# Side-chain replacements in a minibinder against an EthD domain-containing protein

The target was an EthD domain-containing protein from Shimazuella alba.

Target sequence: MIKSVIIYKNVENSDAFKQFYLHEILPRVKNITGIIGINITNILQQIREDVIPSIRGVQFIIELYFESEQTMNEVAHTFECQELMTIMKNEAPGEVTSLLGRQNTYTNSRQKFLYAPRWDNE

Starting binder sequence: MNLEKFEEILKALSESPKGIFSRSDAWILKKAIKAKEKGEEFDIEKFEKMALNRLKMVKEAPDYYGLDDEKFEKYKKLYLAFLEALKEFNKE

Co-folded model of the target and the binder:
Amino acid sequence: MIKSVIIYKNVENSDAFKQFYLHEILPRVKNITGIIGINITNILQQIREDVIPSIRGVQFIIELYFESEQTMNEVAHTFECQELMTIMKNEAPGEVTSLLGRQNTYTNSRQKFLYAPRWDNE
Amino acid sequence: MNLEKFEEILKALSESPKGIFSRSDAWILKKAIKAKEKGEEFDIEKFEKMALNRLKMVKEAPDYYGLDDEKFEKYKKLYLAFLEALKEFNKE
């Protein structure tokens, strides 16, 4: 699975960014064939202050998921994706950058038992 | 079909709240013109998909876009006129 990672930092108005996400980003993503998912992460705090200075002030991370690099490249040439990319770069408050990544997911099946216990008779 | 007419419509649309009805449309017009000069087809139907979604976005979030029903209908009429003019230009 391929993902585009869009990182926002030094966002002055966090509530305005959330409204921008809900009303301008999300509805456009839903209209783009080939984007199979979206996540937003609101950064609660930076746990270690002395790691990488360039990540200071990161507040939101948006992830767009694609089935393959080929699908992502095809989507990137659509009018709706070009509009989305322009909006995410130019219309959002704060500083923005993006990364391309390949996602590999490991599921710990043992944790399924630890987080799904019920009061059942066992 | 007159480029001055397109520019008048785009100027009126640029006054829409948050620029929702004018974003990238000048760029689309430039692409359609270049395609016609080369004798190539421009797929206006793909642009129309994006354009109709803008109308849906505003309809579903009127408070965010700051448009009452009367202003929405005014901009909707102008925007649909732009789309029809572009379709006619593309077929000439």
């Amino acid at each position: 699975m391929i993902k585009s990672v869009i990182i926002y930092k030094n966002v002055e108005n966090s509530d305005a960014f959330k409204q921008f996400y809900l009303h301008e980003i999300l509805p456009r993503v839903k209209n783009i064939t080939g984007i199979i998912g979206i996540n937003i992460t609101n950064i609660l705090q930076q746990i270690r202050e002395d790691v990488i200075p360039s990540i200071r002030g990161v507040q939101f991370i948006i992830e767009l998921y694609f089935e393959s690099e080929q699908t992502m490249n095809e989507v990137a040439h659509t009018f709706e994706c070009q509009e989305l990319m322009t909006i995410m770069k130019n219309e959002a408050p704060g500083e923005v950058t993006s990364l391309l990544g390949r996602q590999n997911t490991y599921t710990n099946s043992r944790q399924k038992f630890l987080y799904a216990p019920r009061w059942d008779n066992e | 079909m007159n480029l001055e007419k397109f520019e008048e419509i785009l100027k009126a649309l640029s006054e829409s709240p948050k620029g929702i009805f004018s974003r990238s449309d000048a760029w689309i017009l430039k692409k359609a013109i270049k395609a016609k000069e080369k004798g190539e087809e421009f797929d206006i139907e793909k642009f129309e998909k994006m354009a109709l979604n803008r109308l849906k976005m505003v309809k579903e979030a009127p408070d965010y876009y700051g448009l009452d029903d009367e202003k929405f209908e005014k901009y909707k009429k102008l925007y649909l006129a732009f789309l029809e003019a572009l379709k006619e230009f593309n077929k000439e």

Nothing was measured at the bench: all structures and effects on binding are a model's predictions.

## Round 1: Arg23Glu and Lys49Arg

With Arg23Glu and Lys49Arg, the binder was predicted to bind worse than the start. Its Arg23, in helix 2, had formed a salt bridge with target Glu24, while Lys49, in helix 3, had paired with target Glu80 and hydrogen-bonded to Asn31 and Thr33. The variant could not be placed reliably. A glutamate facing target Glu24 may have been repelled, but either replacement could have been responsible.

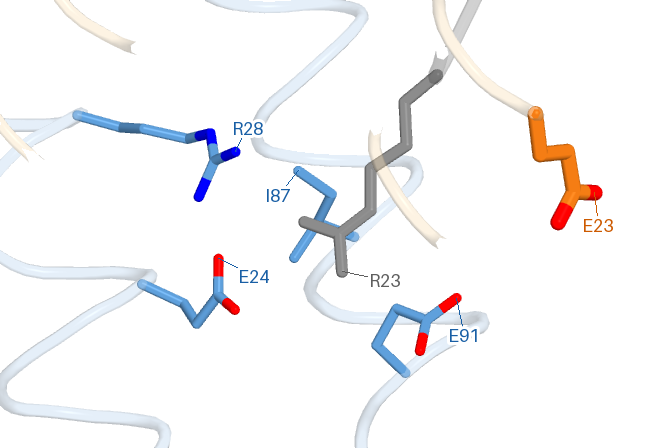
Arg23Glu with target Glu24, Arg28, Ile87 and Glu91, showing the old side chain in gray, the new one in orange and target residues in blue. Here and below, any dashes link polar atoms that lie close in one sampled model; the text follows the consensus of the predictions, so the two can differ.

## Round 2: Lys18Glu and Tyr64Phe

Lys18Glu with Tyr64Phe, both in loops, was computed to be strongly unfavorable. Binder Lys18 had only grazed target Glu24, whereas Tyr64 had lain against target Gln19, His23 and Glu24, hydrogen-bonding to the last. No dependable binding geometry emerged. Phenylalanine lacks tyrosine's hydroxyl, so the pair plausibly removed a partner for Glu24 while bringing negative charge near it.

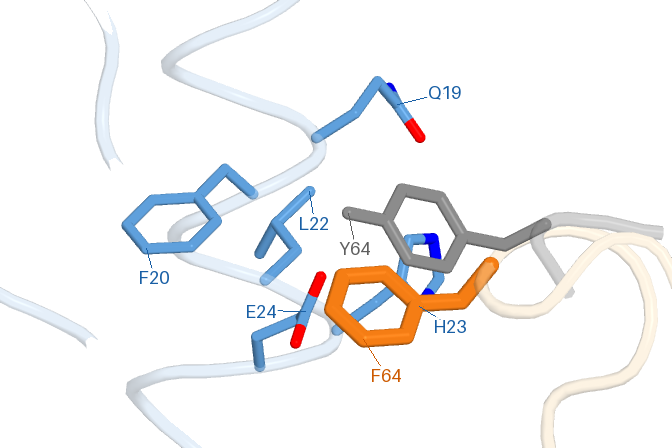
Tyr64Phe, overlaid on the earlier pose, with target Gln19, Phe20, His23 and Glu24.

## Round 3: Ile20Val and Ala61Pro

Ile20Val and Ala61Pro made a far poorer predicted binder. Binder Ile20, in helix 2, had just brushed target Arg28, and the loop residue Ala61 had rested against target His23. The model found no convincing complex. Proline restricts the backbone and might have distorted the loop carrying Tyr64.

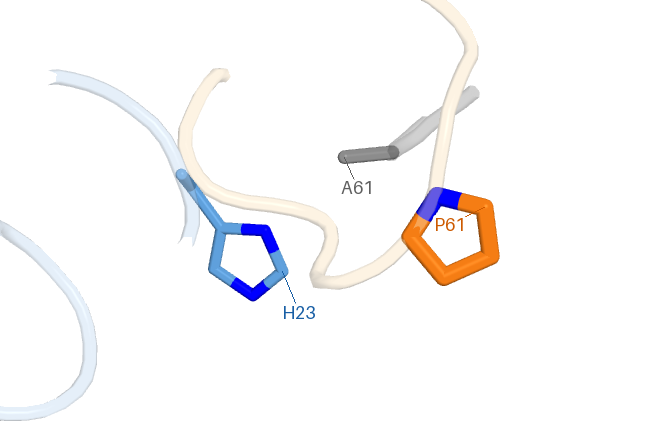
Ala61Pro beside target His23, superimposed on the earlier pose.

## Round 4: Lys49Met and Asn53Ala

The helix 3 pair Lys49Met and Asn53Ala was predicted to be deleterious. Binder Lys49 had made polar contacts with target Asn31, Thr33 and Glu80, and Asn53 had hydrogen-bonded to the backbone of target Pro27. Neither new side chain can donate a hydrogen bond, which may explain why the variant's position on the target was uncertain.

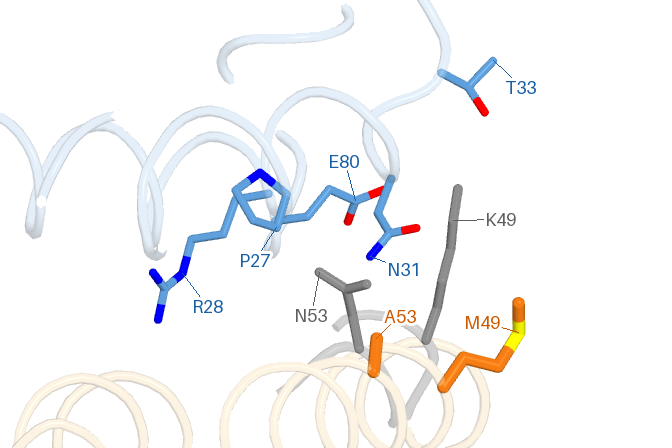
Lys49Met and Asn53Ala with target Pro27, Arg28, Asn31, Thr33 and Glu80.

## Round 5: Tyr64Arg

Tyr64Arg alone left the design much less likely to bind, by the model, and the start remained the running best. Tyrosine had covered target Gln19, His23 and Glu24; with arginine, no trustworthy arrangement was found. Although arginine could in principle pair with Glu24, positive charge apparently could not stand in for a flat ring with a hydroxyl.

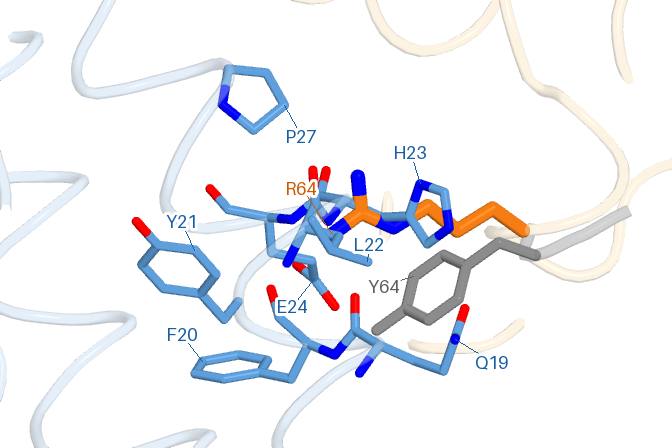
Tyr64Arg, laid over the earlier pose, with target Gln19 through Glu24 and Pro27.

## Round 6: Ser24Ile and Met57Ile

Ser24Ile with Met57Ile was computed to be favorable and became the running best. In helix 2, binder Ser24 had lacked a steady partner, but isoleucine reached target Gln82 and Glu83. In helix 3, Ile57 kept methionine's contacts with target Pro27 and Arg28. Binder Tyr64 also met target Phe20, while Lys49 let go of target Asn31 and Thr33. Even polar side chains have carbon stems to pack against, so Ile24 is a plausible contributor, though it was not tested alone.

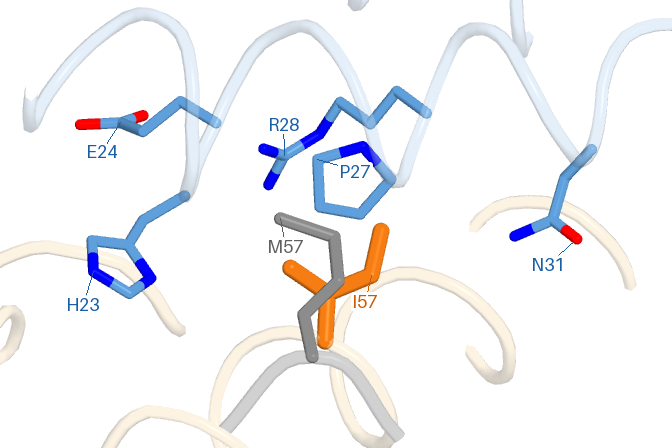
Met57Ile with target His23, Glu24, Pro27, Arg28 and Asn31.

## Round 7: Lys31Thr and Tyr64Asn

Adding Lys31Thr and Tyr64Asn gave a design predicted to bind far worse than the new running best. Binder Lys31, in helix 2, had scarcely reached target Gln82, but Tyr64 had spanned target Gln19, Phe20, His23 and Glu24. The model could not settle on a complex. Asparagine is probably too small to cover that surface, despite its ability to hydrogen-bond.

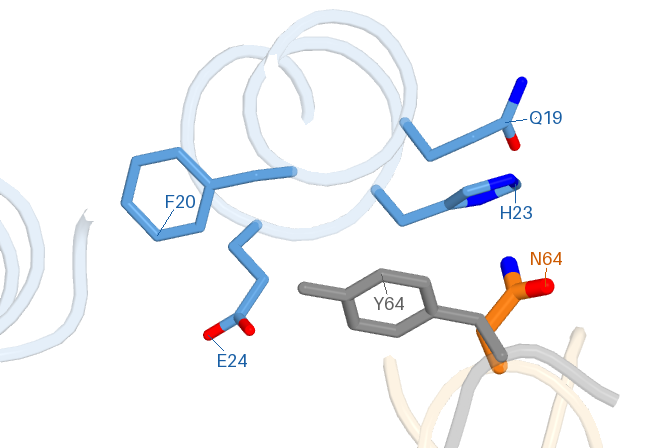
Tyr64Asn, overlaid on the earlier pose, with target Gln19, Phe20, His23 and Glu24.

## Round 8: Asn53Arg and Ile57Val

Together, Asn53Arg and Ile57Val were predicted to be highly deleterious. A turn apart on helix 3, binder Asn53 had touched target Asn31, and Ile57 had covered target Pro27 and Arg28. The new contacts could not be established. Arginine may have crowded the site or repelled Arg28, and valine offers less packing surface.

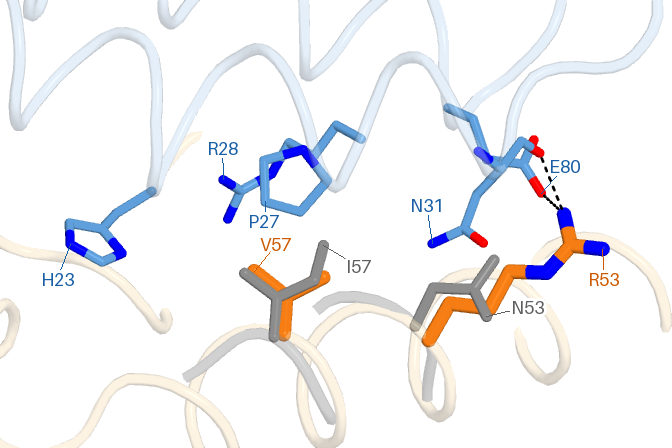
Ile57Val and Asn53Arg with target His23, Pro27, Arg28, Asn31 and Glu80.

## Round 9: Phe47Ile and Ile57Leu

Phe47Ile and Ile57Leu, both in helix 3, produced a much poorer predicted binder. Yet Ile47 still met target Phe79, and Leu57 still met target Pro27 and Arg28. Phe79 lost binder Lys46 but gained binder Ile24, and binder Arg23 added a salt bridge to target Glu91. These contacts do not explain so large a decline.

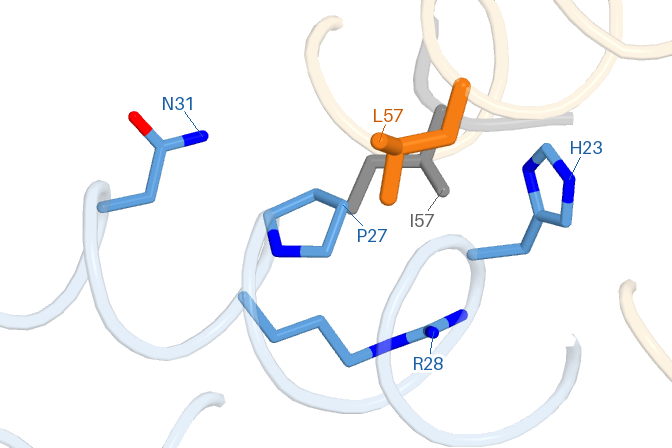
Ile57Leu with target His23, Pro27, Arg28 and Asn31.

## Round 10: Met50Lys and Ala61Gln

The combination of Met50Lys and Ala61Gln was computed to be very unfavorable. Binder Met50, in helix 3, had nestled among target Phe79, Glu80 and Glu83, with Ala61 against target His23. No reliable placement resulted. Despite the nearby glutamates, burying lysine's charge beside Phe79 could be costly, and glutamine may have been too large for position 61.

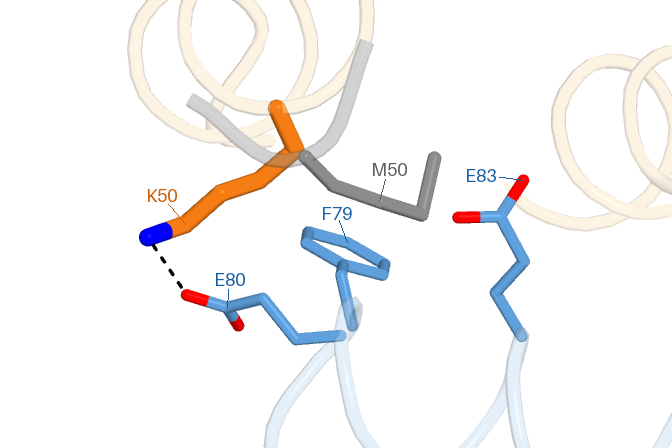
Met50Lys with target Phe79, Glu80 and Glu83.

## Round 11: Phe47Glu and Ala61Val

With Phe47Glu and Ala61Val, the model rated the design far less likely to bind. Binder Phe47 had contacted target Phe79, and Ala61 target His23, but the variant's binding mode was unresolved. Glutamate presumably suited the nonpolar cluster around Phe79 poorly, while branched valine may have crowded His23.

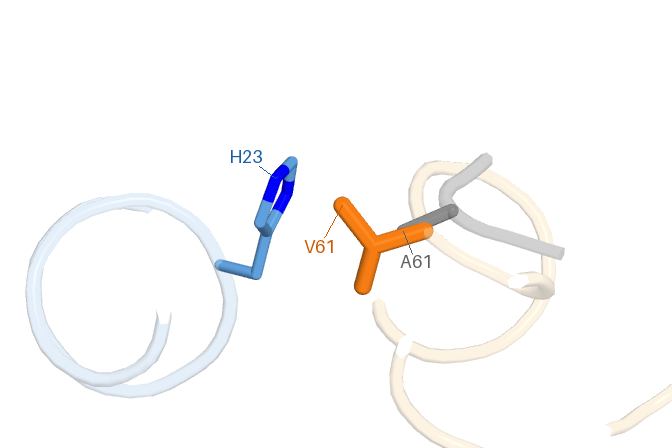
Ala61Val beside target His23, superimposed on the earlier pose.

## Round 12: Phe47Ile and Lys49Asn

A variant carrying Phe47Ile and Lys49Asn was predicted to bind worse. Binder Ile47 stayed against target Phe79, with the same surrounding shifts as in round 9. Asn49 had no persistent partner, so the salt bridge to target Glu80 disappeared. Both designs containing Ile47 fell behind, suggesting a preference for an aromatic ring, although neither isolated that replacement.

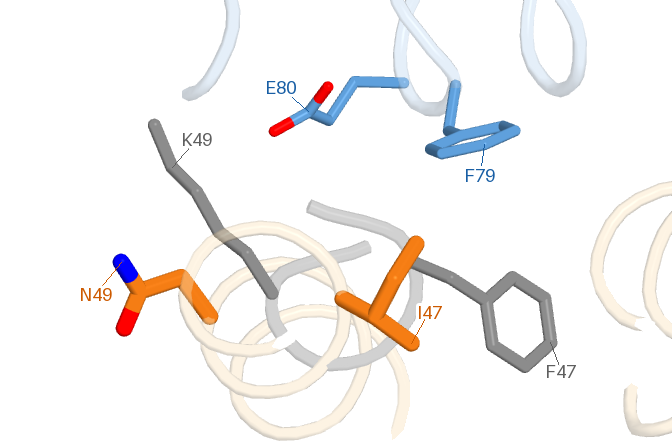
Phe47Ile and Lys49Asn with target Phe79 and Glu80.

## Round 13: Lys46Asn

Lys46Asn was predicted to be beneficial and joined Ser24Ile and Met57Ile in the running best. This helix 3 lysine had simply leaned on target Phe79. Asparagine kept that contact, touched target Thr78, and hydrogen-bonded to the Phe79 backbone and to Glu80. Binder Arg23 and Lys49 also gained packing against target Glu91 and Glu80, respectively. Here the credit belongs to a single replacement, probably because its short amide fitted the nearby polar groups.

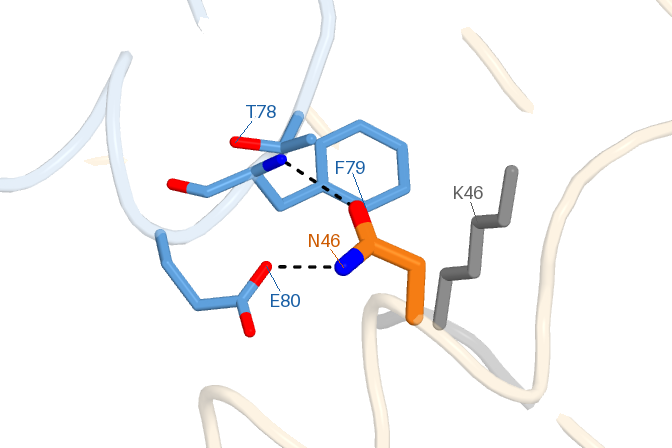
Lys46Asn with target Thr78, Phe79 and Glu80.

## Round 14: Arg23Ile and Met50Ala

Arg23Ile plus Met50Ala was computed to be strongly unfavorable. Binder Arg23 had paired with target Glu24 and lain against Ile87 and Glu91; isoleucine merely skimmed target Thr86. Binder Ala50 retained target Phe79 and Glu80 but no longer reached Glu83, and Tyr65 lost a hydrogen bond to target Glu24. The shorter side chains seem to have left the interface underfilled.

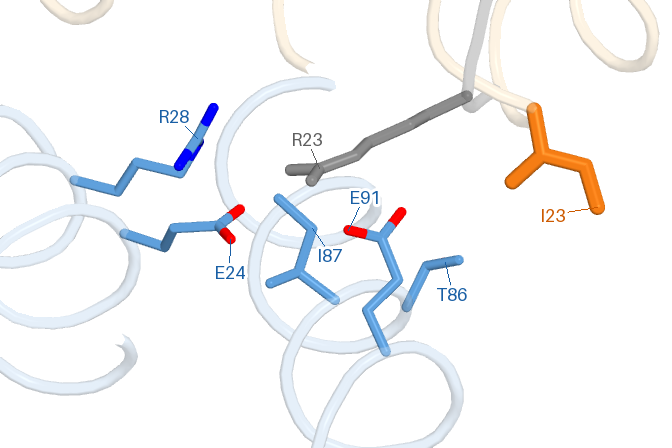
Arg23Ile with target Glu24, Arg28, Thr86, Ile87 and Glu91.

## Round 15: Ile28Phe and Met50Trp

Ile28Phe and Met50Trp yielded a poorer predicted binder. Both positions kept their partners, while Phe28, in helix 2, added target Gln82 and Trp50 hydrogen-bonded to target Glu83. However, binder Trp27 and Lys31 lost contact with target Phe79, as did Ile24 with target Thr86. The larger rings may have gained their contacts by displacing their neighbors.

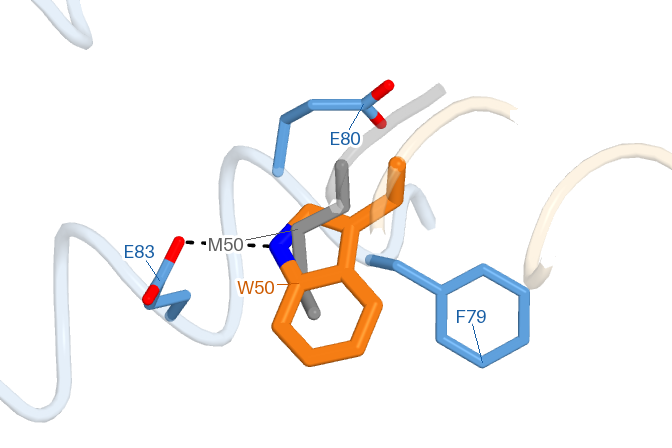
Met50Trp with target Phe79, Glu80 and Glu83.

## Round 16: Ser16Phe and Gly19Lys

With Ser16Phe and Gly19Lys, the design was predicted to bind better, and both entered the running best. Neither position 16, in a loop, nor 19, in helix 2, consistently touched the target before or after. Nearby, binder Lys18 gained a salt bridge to target Glu24, and Ile20 settled against target Thr86 and Glu91. Binder Arg23 lost its contacts with target Glu24 and Ile87, but also escaped the like charge of target Arg28. The effect was presumably indirect, perhaps a local reshaping, and cannot be assigned to either replacement.

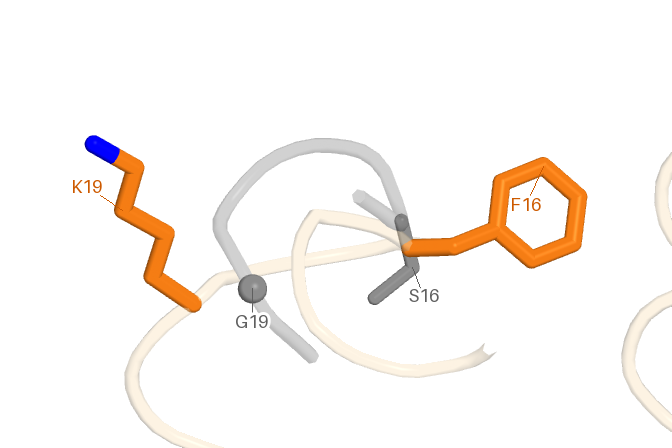
Ser16Phe and Gly19Lys, with no target residue near enough to draw.

## Round 17: Ala61Asn

On its own, Ala61Asn was predicted to be deleterious. Asparagine kept alanine's contact with target His23 and added a hydrogen bond to it. Farther away, binder Ile20 left target Thr86, and Lys49 lost its hydrogen bonds to target Asn31 and Thr33. Accommodating the larger residue may have shifted the binder, costing more than the new bond supplied.

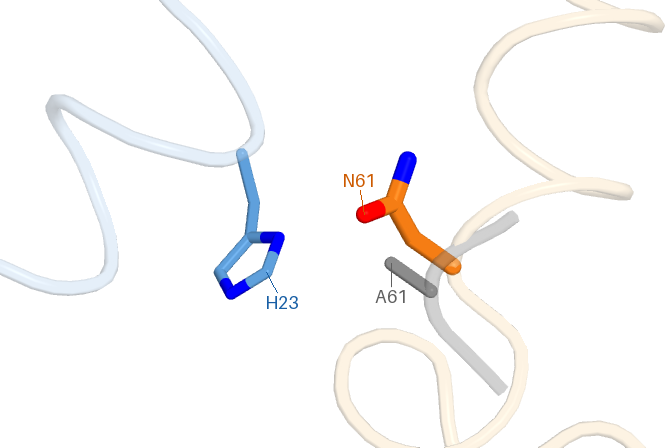
Ala61Asn beside target His23.

## Round 18: Ile20Gly and Ile57Gln

Ile20Gly and Ile57Gln made binding much less likely, by the model. Binder position 20 traded its packing against target Thr86 and Glu91 for a backbone hydrogen bond to Glu91. Gln57 remained on target Pro27 and Arg28 and bonded to the His23 backbone, while binder Lys49 again lost target Asn31 and Thr33. Polar groups must shed water to form such bonds, which probably made them poor compensation for nonpolar packing.

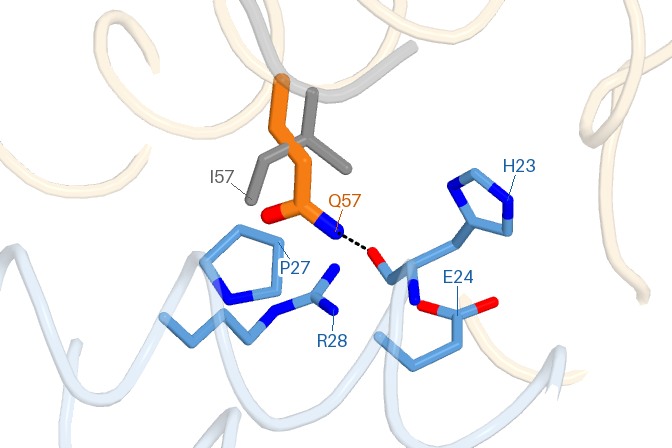
Ile57Gln with target His23, Glu24, Pro27 and Arg28.

## Round 19: Ile28Gln and Tyr64Gln

Ile28Gln with Tyr64Gln was computed to be highly unfavorable. Binder Ile28 had adjoined target Phe79, and Tyr64 had covered target Gln19, Phe20, His23 and Glu24. As with every other replacement of Tyr64, no credible complex emerged. Flexible amides probably matched neither surface well.

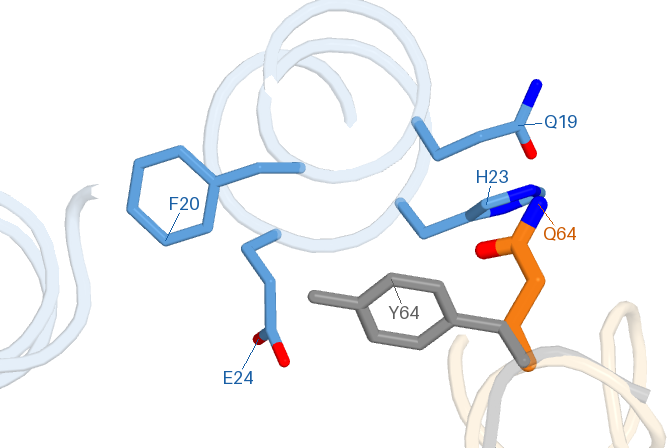
Tyr64Gln, laid over the earlier pose, with target Gln19, Phe20, His23 and Glu24.

## The final design

The best design overall came from round 16 and carried Ser16Phe, Gly19Lys, Ser24Ile, Lys46Asn and Met57Ile. It was predicted to bind far better than the start, with a confidently modelled interface.

Final binder sequence: MNLEKFEEILKALSEFPKKIFSRIDAWILKKAIKAKEKGEEFDIENFEKMALNRLKIVKEAPDYYGLDDEKFEKYKKLYLAFLEALKEFNKE

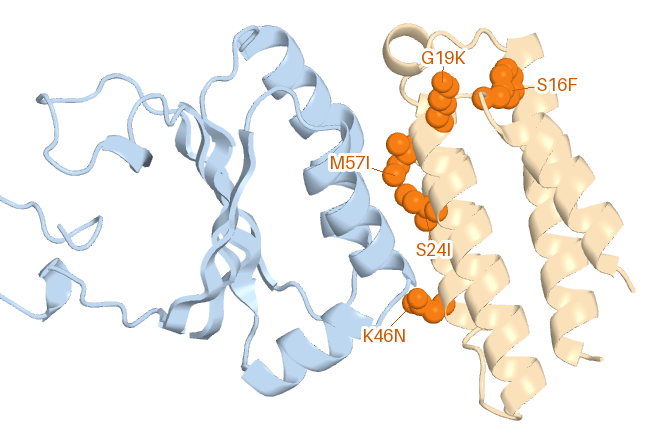
The whole final complex, with the target in pale blue, the binder in pale orange and side chains that differ from the start as orange spheres.

## What this target wants from a binder

The predictions favored a nonpolar cluster around target Phe79, supplied by binder Ile28, Phe42, Phe47 and Met50. Polar partners edged it: a short amide at binder position 46 for the Phe79 backbone and Glu80, Lys49 for target Glu80, Asn31 and Thr33, and Arg54, never varied, for target Glu83.

Along the target helix bearing His23, the model preferred tyrosine at binder position 64, small alanine at 61, isoleucine at 57 and asparagine at 53. Elsewhere, binder Ile20 and Ile24 covered the surface around target Thr86, and Lys18 offered positive charge to target Glu24 and Glu91.

The predictions argued against replacing Tyr64, enlarging Ala61, putting charge or extra bulk into the cluster around Phe79, and trading nonpolar packing for hydrogen bonds. Only positions 46, 61 and 64 were tested singly, so the other preferences are more tentative.